The starting design is a 123-residue nanobody (VHH) modelled against a CdiI C-terminal domain-containing protein from Streptomyces sp. Z26.

Target sequence: MDLSLWCVADYRRHWRRALRRLGGPGESAVSCLISSVAEPESGNFVFCWPLYREGDLVVVQNSVIFLDELDPVFDPDRPWLSLGPRESVDEDGNKISEWFTGMSQIDRFIDLAETGE

Starting design: QVQLVESGGGLVQAGGSLRLSCAASGFTISDYVPGWYRQAPGKEREFVAAISSSGRYTYYADSVKGRFTISRDNAKNTVYLQMNSLKPEDTAVYYCAVSTFGLPPPLGSFGYWGQGTQVTVSS

Computed backbone of the complex, before any changes:
Amino acid sequence: MDLSLWCVADYRRHWRRALRRLGGPGESAVSCLISSVAEPESGNFVFCWPLYREGDLVVVQNSVIFLDELDPVFDPDRPWLSLGPRESVDEDGNKISEWFTGMSQIDRFIDLAETGE
Amino acid sequence: QVQLVESGGGLVQAGGSLRLSCAASGFTISDYVPGWYRQAPGKEREFVAAISSSGRYTYYADSVKGRFTISRDNAKNTVYLQMNSLKPEDTAVYYCAVSTFGLPPPLGSFGYWGQGTQVTVSS
């Protein structure tokens, strides 16, 4: 799937699908929201918001995926496959921006989006 | 009106302990994910600890893990941070905040912030 062709509706559809992935059975889940794609002359990377759920607690990060270094190739339908375990620092030792929310807050957000607020 | 008020800060010697409190008014704190954050002079605000809405899941920054404990008392609409084995590098203004969710983060991720309480750890 070519991310350069995504319109606003494509991002919204992706976000809803990715957020619903955090639900379901089990004590933990991982998902990822693609926030934007860098222009070709800026490099080969994707901006994203990884989400790590444990119980009803969710950690959200602001991150970048470097497409040139992936094996297998990045899958926009399943961006969470390009994530490793949650880390608080990147490979250069810089702190990764993160914040916390809960499943009830995410569920409320999904519910409001479905009603066309 | 909606308010978060921190208390319990102060001056303490290294190795000592403090307990911070964060009292919520105007809303029910158990509907949110409360957390503690801190900002030292000249540094960016950093995450310290969070506790889930159910209270069953907690998360800590690596720098405080094993020394700090977040807890809550929903009947008092209050969140606590027990800080043990304090170090000079723990010196900061400590903020209580509650998290929400929205896009894009972080603008959609925080609902309310307290005004902060100073913690100073002398060597």
């Amino acid at each position: 799937m070519d991310l350069s062709l995504w319109c606003v509706a494509d991002y919204r559809r992706h976000w809803r699908r990715a957020l619903r992935r955090l639900g379901g059975p089990g004590e933990s889940a991982v998902s990822c929201l693609i926030s934007s794609v860098a222009e070709p002359e800026s490099g080969n990377f994707v901006f994203c918001w990884p989400l790590y759920r444990e119980g009803d607690l969710v950690v959200v990060q602001n991150s970048v995926i470097f497409l040139d270094e992936l094996d297998p190739v990045f899958d926009p339908d399943r961006p969470w496959l390009s994530l490793g375990p949650r880390e608080s620092v990147d490979e250069d030792g810089n702190k990764i921006s993160e914040w916390f929310t809960g499943m009830s807050q995410i569920d409320r957000f999904i519910d409001l989006a479905e009603t066309g607020e | 009106q909606v308010q978060l008020v921190e208390s319990g800060g102060g001056l303490v010697q290294a190795g000592g302990s403090l307990r911070l409190s964060c009292a919520a008014s105007g809303f029910t704190i158990s509907d949110y994910v409360p957390g503690w954050y801190r900002q030292a002079p000249g540094k960016e605000r950093e995450f310290v600890a969070a506790i889930s809405s159910s209270g069953r899941y907690t998360y800590y920054a690596d720098s405080v893990k094993g020394r700090f404990t977040i807890s809550r008392d929903n009947a008092k609409n209050t969140v606590y941070l027990q800080m043990n084995s304090l170090k000079p590098e723990d010196t900061a203004v400590y903020y209580c905040a509650v998290s929400t969710f929205g896009l894009p983060p972080p603008l959609g991720s925080f609902g309310y912030w307290g005004q902060g309480t100073q913690v100073t750890v002398s060597s």

All structures and binding effects described here are computed, and confirming them would take experiments. Residues are numbered sequentially along each chain, not by an antibody scheme.

The binder's CDR3 lays Phe101 and Leu103 on a largely hydrophobic target surface that includes Trp15, Leu19, Leu33, Trp49, Ile106 and Phe109, and its next three prolines cover target Trp49 and Trp99. In CDR2, Ser52 and Ser54 hydrogen-bond to target Asp56. From the framework, Phe47 rests on target Phe100 and Glu46 forms a salt bridge with target Lys95.

For the first candidate, Gly102Ser with Pro105Val, we'd expect stronger binding than the starting design's. CDR3 position 102 only grazes target Phe109 before and after, and Val105 gives up the proline's packing on target Trp49 and Trp99. Nearby, binder Pro106 gains target Trp49 and Val60 while binder Ser109 loses its packing on Trp99, and in CDR1 Asp31 gains a backbone hydrogen bond to target Ser104. The loop may settle more favorably, though neither mutation can be credited alone. Both are carried forward in the running best.

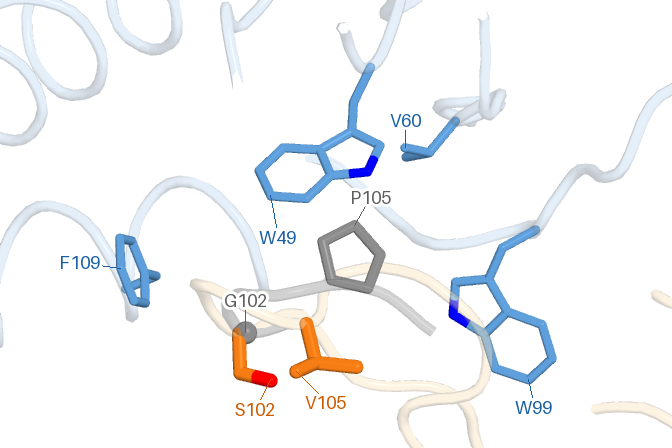
Gly102Ser and Pro105Val, with old side chains in gray, new ones in orange, and target Trp49, Val60, Trp99 and Phe109 in blue. These views use one predicted model apiece and draw its polar contacts as dashes; some don't hold up in repeat predictions, and the text doesn't count them.

With Phe101Leu and Leu107Pro in place, the binder is predicted to underperform the running best by a wide margin. In CDR3, Phe101 had lain against target Leu19, Gln105, Ile106 and Phe109, and Leu107 against target Val60, Asn62 and Trp99. The candidate cannot be placed reliably on the target, so its new contacts are unknown.

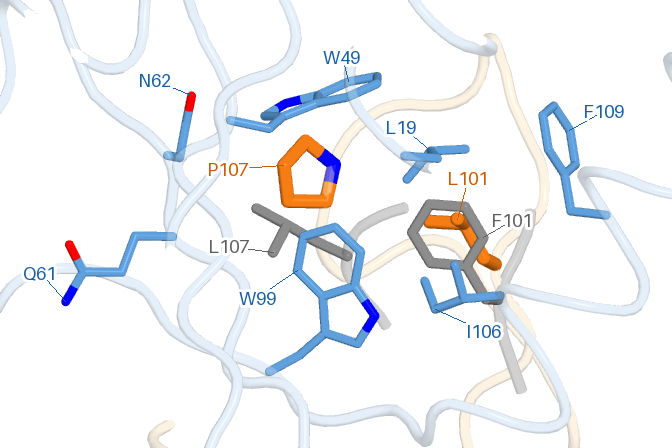
Phe101Leu and Leu107Pro, with target residues including Leu19, Asn62, Trp99, Ile106 and Phe109.

With Thr100Gln and Pro106Trp, modelled binding suffers. Binder Thr100 had made a backbone hydrogen bond to target Thr101, whereas the glutamine only brushes target Gln105. The tryptophan keeps the proline's contact with target Trp49 but loses Val60, so the larger CDR3 side chains appear to fit less closely.

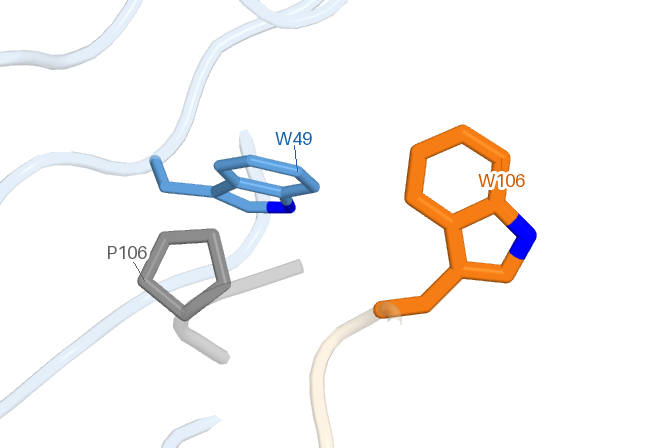
Pro106Trp beside target Trp49, with the old binder laid onto the new pose.

The candidate carrying Ser53Asp and Phe101Leu is likely to bind far less avidly than the running best, and the calculation finds no dependable pose. Ser53 in CDR2 had made a backbone hydrogen bond to target Asp56, where a second carboxylate could be repelled. Leucine also offers the target's hydrophobic helix residues less surface than phenylalanine does. Either change could contribute.

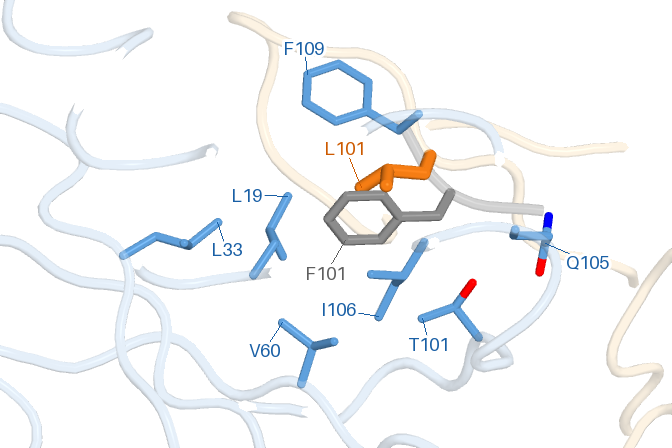
Phe101Leu, with target residues including Leu19, Leu33, Ile106 and Phe109.

In the prediction, Phe101Leu with Phe110Pro appears to compromise binding severely. Binder Phe110 has no stable target contact in the running best, although a proline there could distort the base of CDR3. Again no trustworthy complex emerges, and the recurrence casts suspicion on the loss of the Phe101 ring.

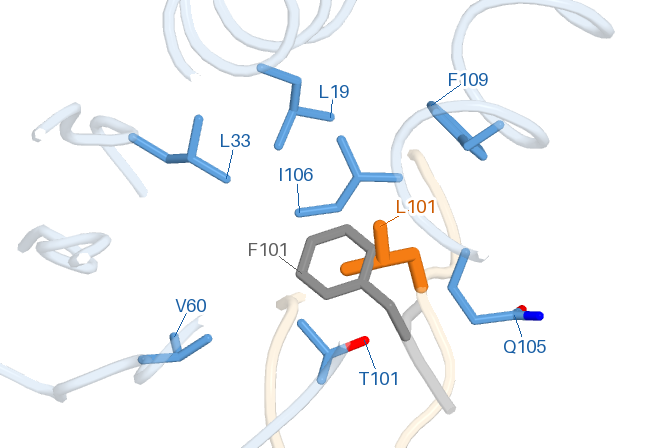
Phe101Leu, with target residues including Leu19, Gln105, Ile106 and Phe109.

If the binder takes Tyr32Ser and Leu107Tyr, it is expected to bind less strongly. Tyr32 in CDR1 had packed against target Gln105, which serine scarcely reaches. Binder Tyr107 holds none of the leucine's contacts with target Val60, Asn62 and Trp99. Lost packing at either site could account for the decline.

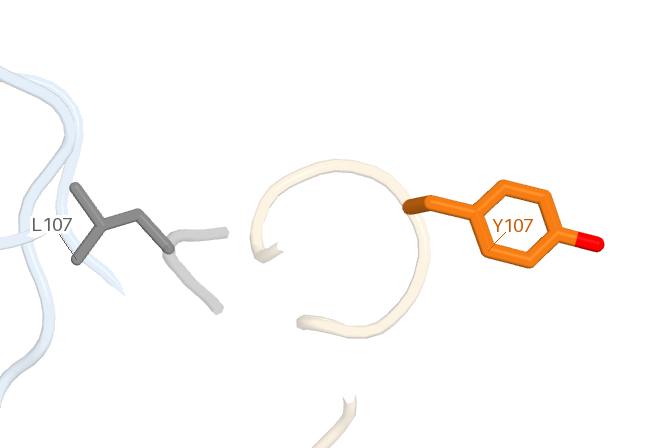
Leu107Tyr, with the old binder laid onto the new pose and no target residue near enough to draw.

For the candidate with Pro34Met and Ser99Tyr, we'd expect binding to be stronger than the running best's. Position 34 in CDR1 makes no lasting target contact with either side chain, so any effect there is probably internal to the binder. Binder Ser99 had touched target Trp99 and Thr101 and hydrogen-bonded to the backbone of target Phe100; the tyrosine instead packs against Trp99 and Phe100. Binder Asp31 loses its bond to target Ser104. The contacts do not settle which mutation helps, and both are kept.

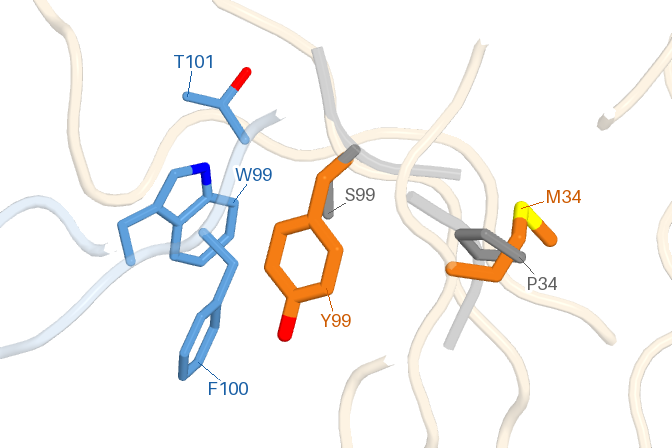
Ser99Tyr and Pro34Met, with target Trp99, Phe100 and Thr101.

With Ser53Asp and Leu103Met in place, the binder is predicted to roughly match the running best. Methionine, also hydrophobic and similar in size, retains the leucine's contacts with target Trp15, Leu33, Trp49 and Phe109. Binder Ser53 only skims target Asp56 at this stage. The aspartate brings a like charge near that residue but gains a hydrogen bond to target Ser104, and the effects may cancel. Neither mutation is adopted.

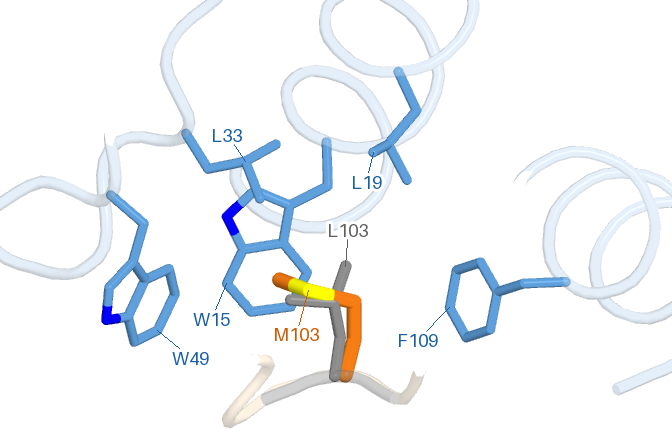
Leu103Met among target Trp15, Leu19, Leu33, Trp49 and Phe109.

When Phe101Leu is paired with Leu103Met, computed binding suffers badly. The original side chains had covered adjoining patches that share target Phe109, and the candidate has no reliable placement. Because the preceding candidate tolerates Met103, the leucine at 101 is the likelier cause.

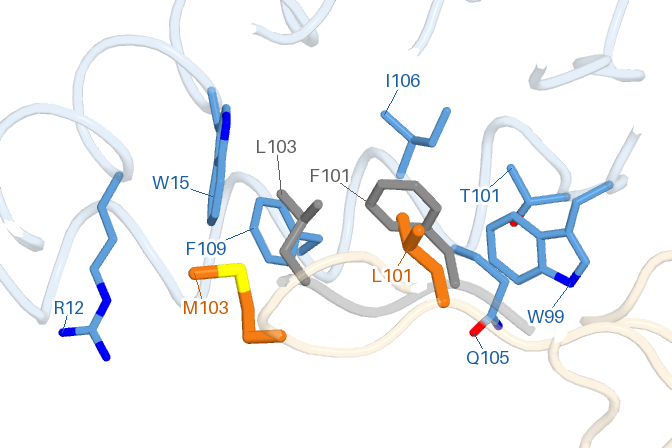
Phe101Leu and Leu103Met, with target residues including Trp15, Thr101, Ile106 and Phe109.

The candidate with Tyr59Trp and Ser109Phe is predicted to bind less avidly than the running best. Tyr59 in CDR2 had hydrogen-bonded to target Arg86 and Glu98; tryptophan adds packing on target Leu57 and Val59 but forfeits both bonds. Binder Phe109 finds no steady partner where serine had grazed target Trp99. Binder Pro106 gains that tryptophan, while it and Leu107 both leave target Val60. The added hydrophobic contact apparently does not repay these losses.

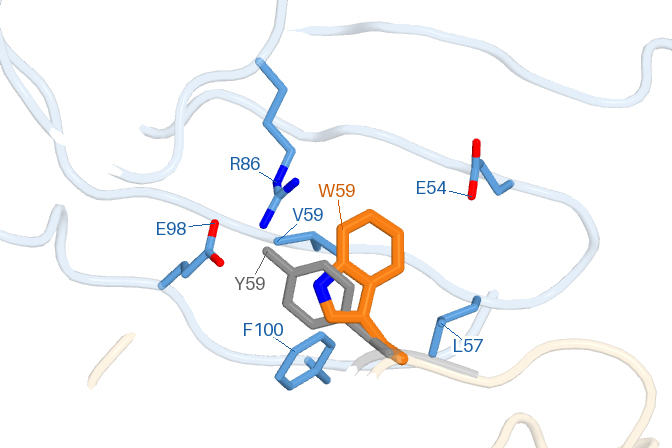
Tyr59Trp, with target residues including Leu57, Val59, Arg86, Glu98 and Phe100.

By the calculation, Tyr32Asn with Phe101Leu appears to compromise binding greatly. The mutations remove one aromatic ring from beside target Gln105 and another from target Leu19, Thr101, Ile106 and Phe109. No credible pose results, as with each earlier candidate bearing Leu101.

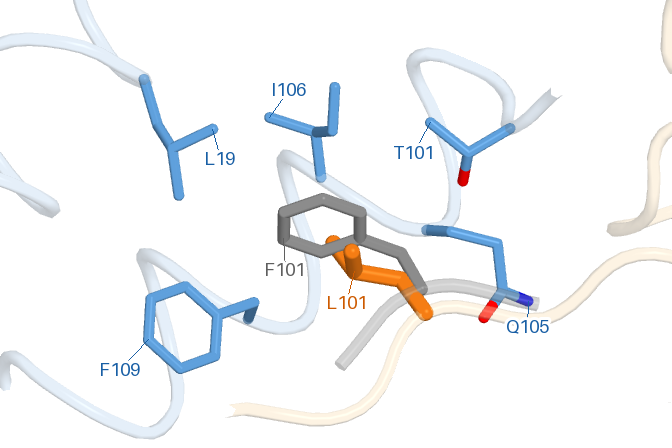
Phe101Leu, with target Leu19, Thr101, Gln105, Ile106 and Phe109.

If the binder takes Ser52Arg and Leu107Phe, it is expected to bind much less strongly. Binder Ser52 had hydrogen-bonded to target Asp56 and lain against Leu57, while binder Leu107 had contacted target Trp49, Val60, Gln61 and Trp99. Arginine complements the aspartate's charge, but either replacement may be too bulky. The pose is too uncertain to tell.

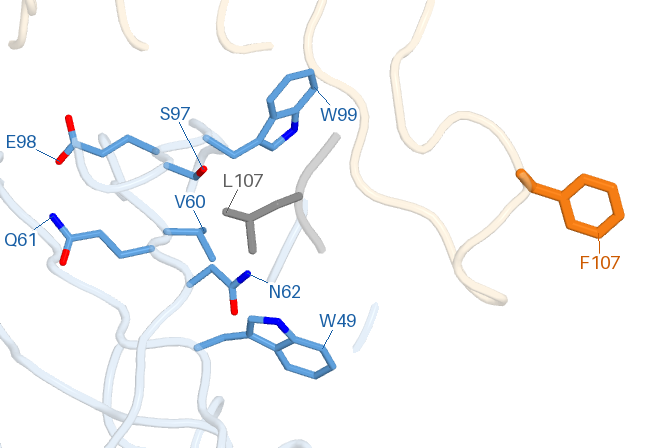
Leu107Phe laid onto the earlier design's pose, with target residues including Trp49, Val60, Gln61 and Trp99.

For the candidate with Ser54Tyr and Tyr57Asn, we'd expect binding far weaker than the running best's. Binder Tyr54 loses the serine's hydrogen bonds to target Asp56. Binder Asn57 keeps target Gly55 and bonds to the Asp56 backbone, but gives up the tyrosine's hydrogen bond to target Glu27 and its packing on Glu54 and Leu57. This acidic stretch seems better served by the original CDR2 pairing of a small hydroxyl and a ring.

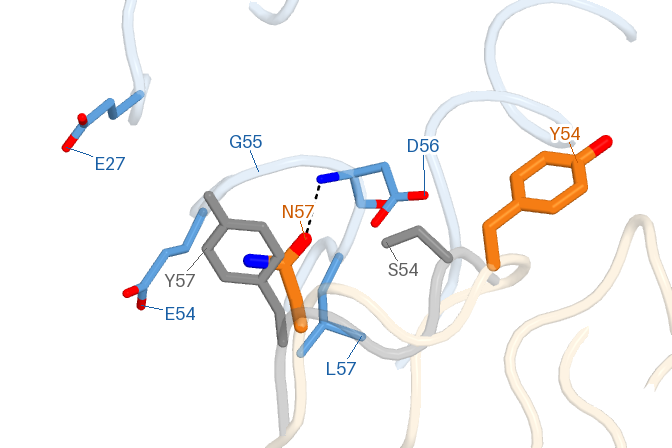
Ser54Tyr and Tyr57Asn, with target Glu27, Glu54, Gly55, Asp56 and Leu57.

With Tyr99Ala and Leu107Pro in place, the binder is predicted to outperform the running best. Binder Ala99 keeps target Phe100 and exchanges Trp99 for Thr101, while Pro107 retains only target Trp99 among the leucine's partners. Binder Val33 gains target Asp56, Phe100 and Gly102. Against this, binder Asp31 and Tyr32 lose their hold on target Gln105, and binder Ser52 its hydrogen bond to Asp56. A smaller side chain and a stiffer loop may let the binder seat differently around target Phe100. Both mutations are carried forward, and the result suggests that Phe101Leu drove the earlier loss seen alongside Leu107Pro.

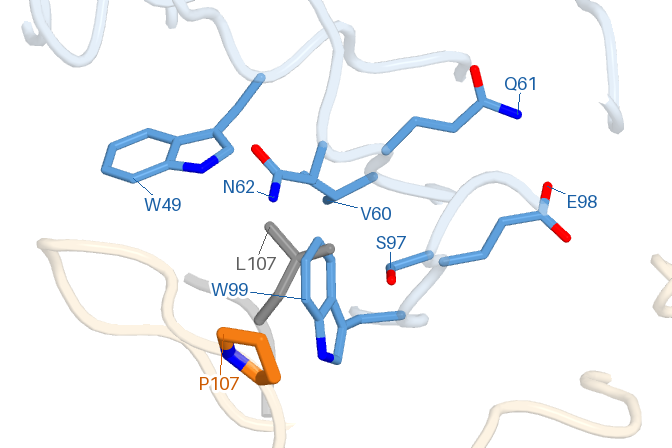
Leu107Pro, with target residues including Trp49, Val60, Gln61 and Trp99.

With Ala99Asp and Pro107Ala, predicted binding suffers. Binder Asp99 trades packing on target Phe100 and Thr101 for a hydrogen bond to the backbone of target Gly102, and Ala107 falls short of target Trp99. Binder Phe101 also slips off target Leu19. A charge beside a nonpolar surface and the thinner packing are both plausible costs.

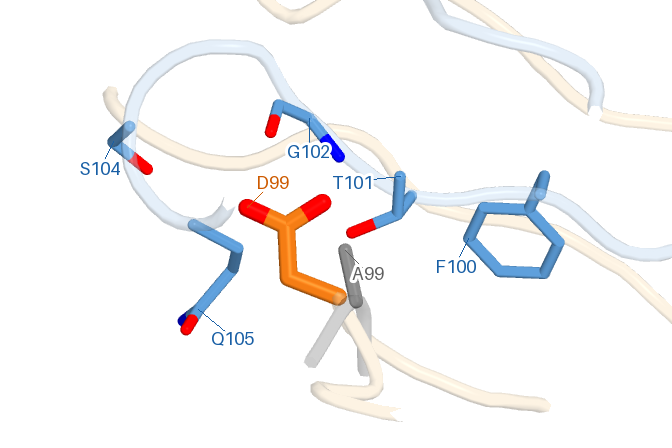
Ala99Asp, with target Phe100, Thr101, Gly102, Ser104 and Gln105.

Made on the current running best, the candidate with Ser53Asp and Leu103Met is predicted to bind far less avidly. Met103 again keeps the leucine's partners, and Asp53 again bonds to target Ser104 while lying near target Asp56. This time, however, the serine being replaced hydrogen-bonds to Asp56 through both backbone and side chain. Binder Val33 also loses Asp56, and framework Tyr37 loses target Trp99. The serine's larger role may explain why a previously neutral pair is now costly.

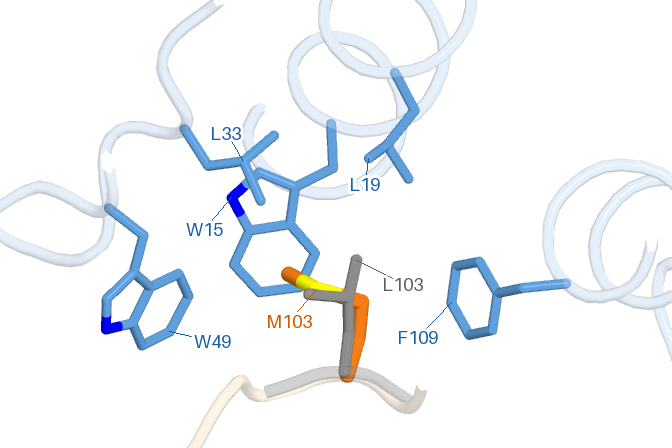
Leu103Met, with target Trp15, Leu19, Leu33, Trp49 and Phe109.

The best design overall carries Pro34Met, Ser99Ala, Gly102Ser, Pro105Val and Leu107Pro relative to the start. It is predicted to bind far better than the starting design, and its interface is modelled with confidence.

Final design: QVQLVESGGGLVQAGGSLRLSCAASGFTISDYVMGWYRQAPGKEREFVAAISSSGRYTYYADSVKGRFTISRDNAKNTVYLQMNSLKPEDTAVYYCAVATFSLPVPPGSFGYWGQGTQVTVSS

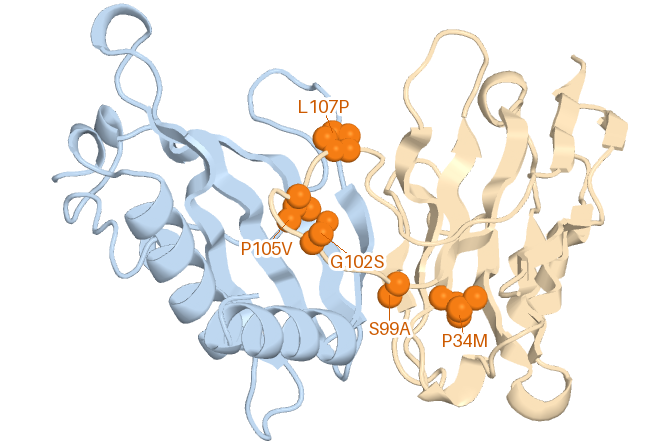
The final complex, with the target in pale blue, the binder in pale orange and the side chains that differ from the start as orange spheres.

The predictions favor a binder that covers the target's hydrophobic surface with phenylalanine at 101 and a leucine-like side chain at 103. Phe101Leu is never tested alone, but every candidate containing it fares far worse. Around target Trp49, Trp99 and Phe100, they favor compact nonpolar residues, namely binder Val33, Ala99, Pro104, Val105 and Pro107, backed by the rings of Tyr37, Phe47 and Phe110. Binder Met34 and Ser102 accompany the gains without a clear contact role.

At the target's acidic Glu27, Glu54 and Asp56, the predictions favor small, uncharged serines at binder positions 52 to 54 and tyrosine at 57, with another tyrosine at 59 beside target Arg86. They argue against aspartate at binder 53 or 99, and against bulky replacements at 52, 54, 106 or 107. Each of these cautions rests on paired mutations, and a pair tolerated in one design can be costly in the next.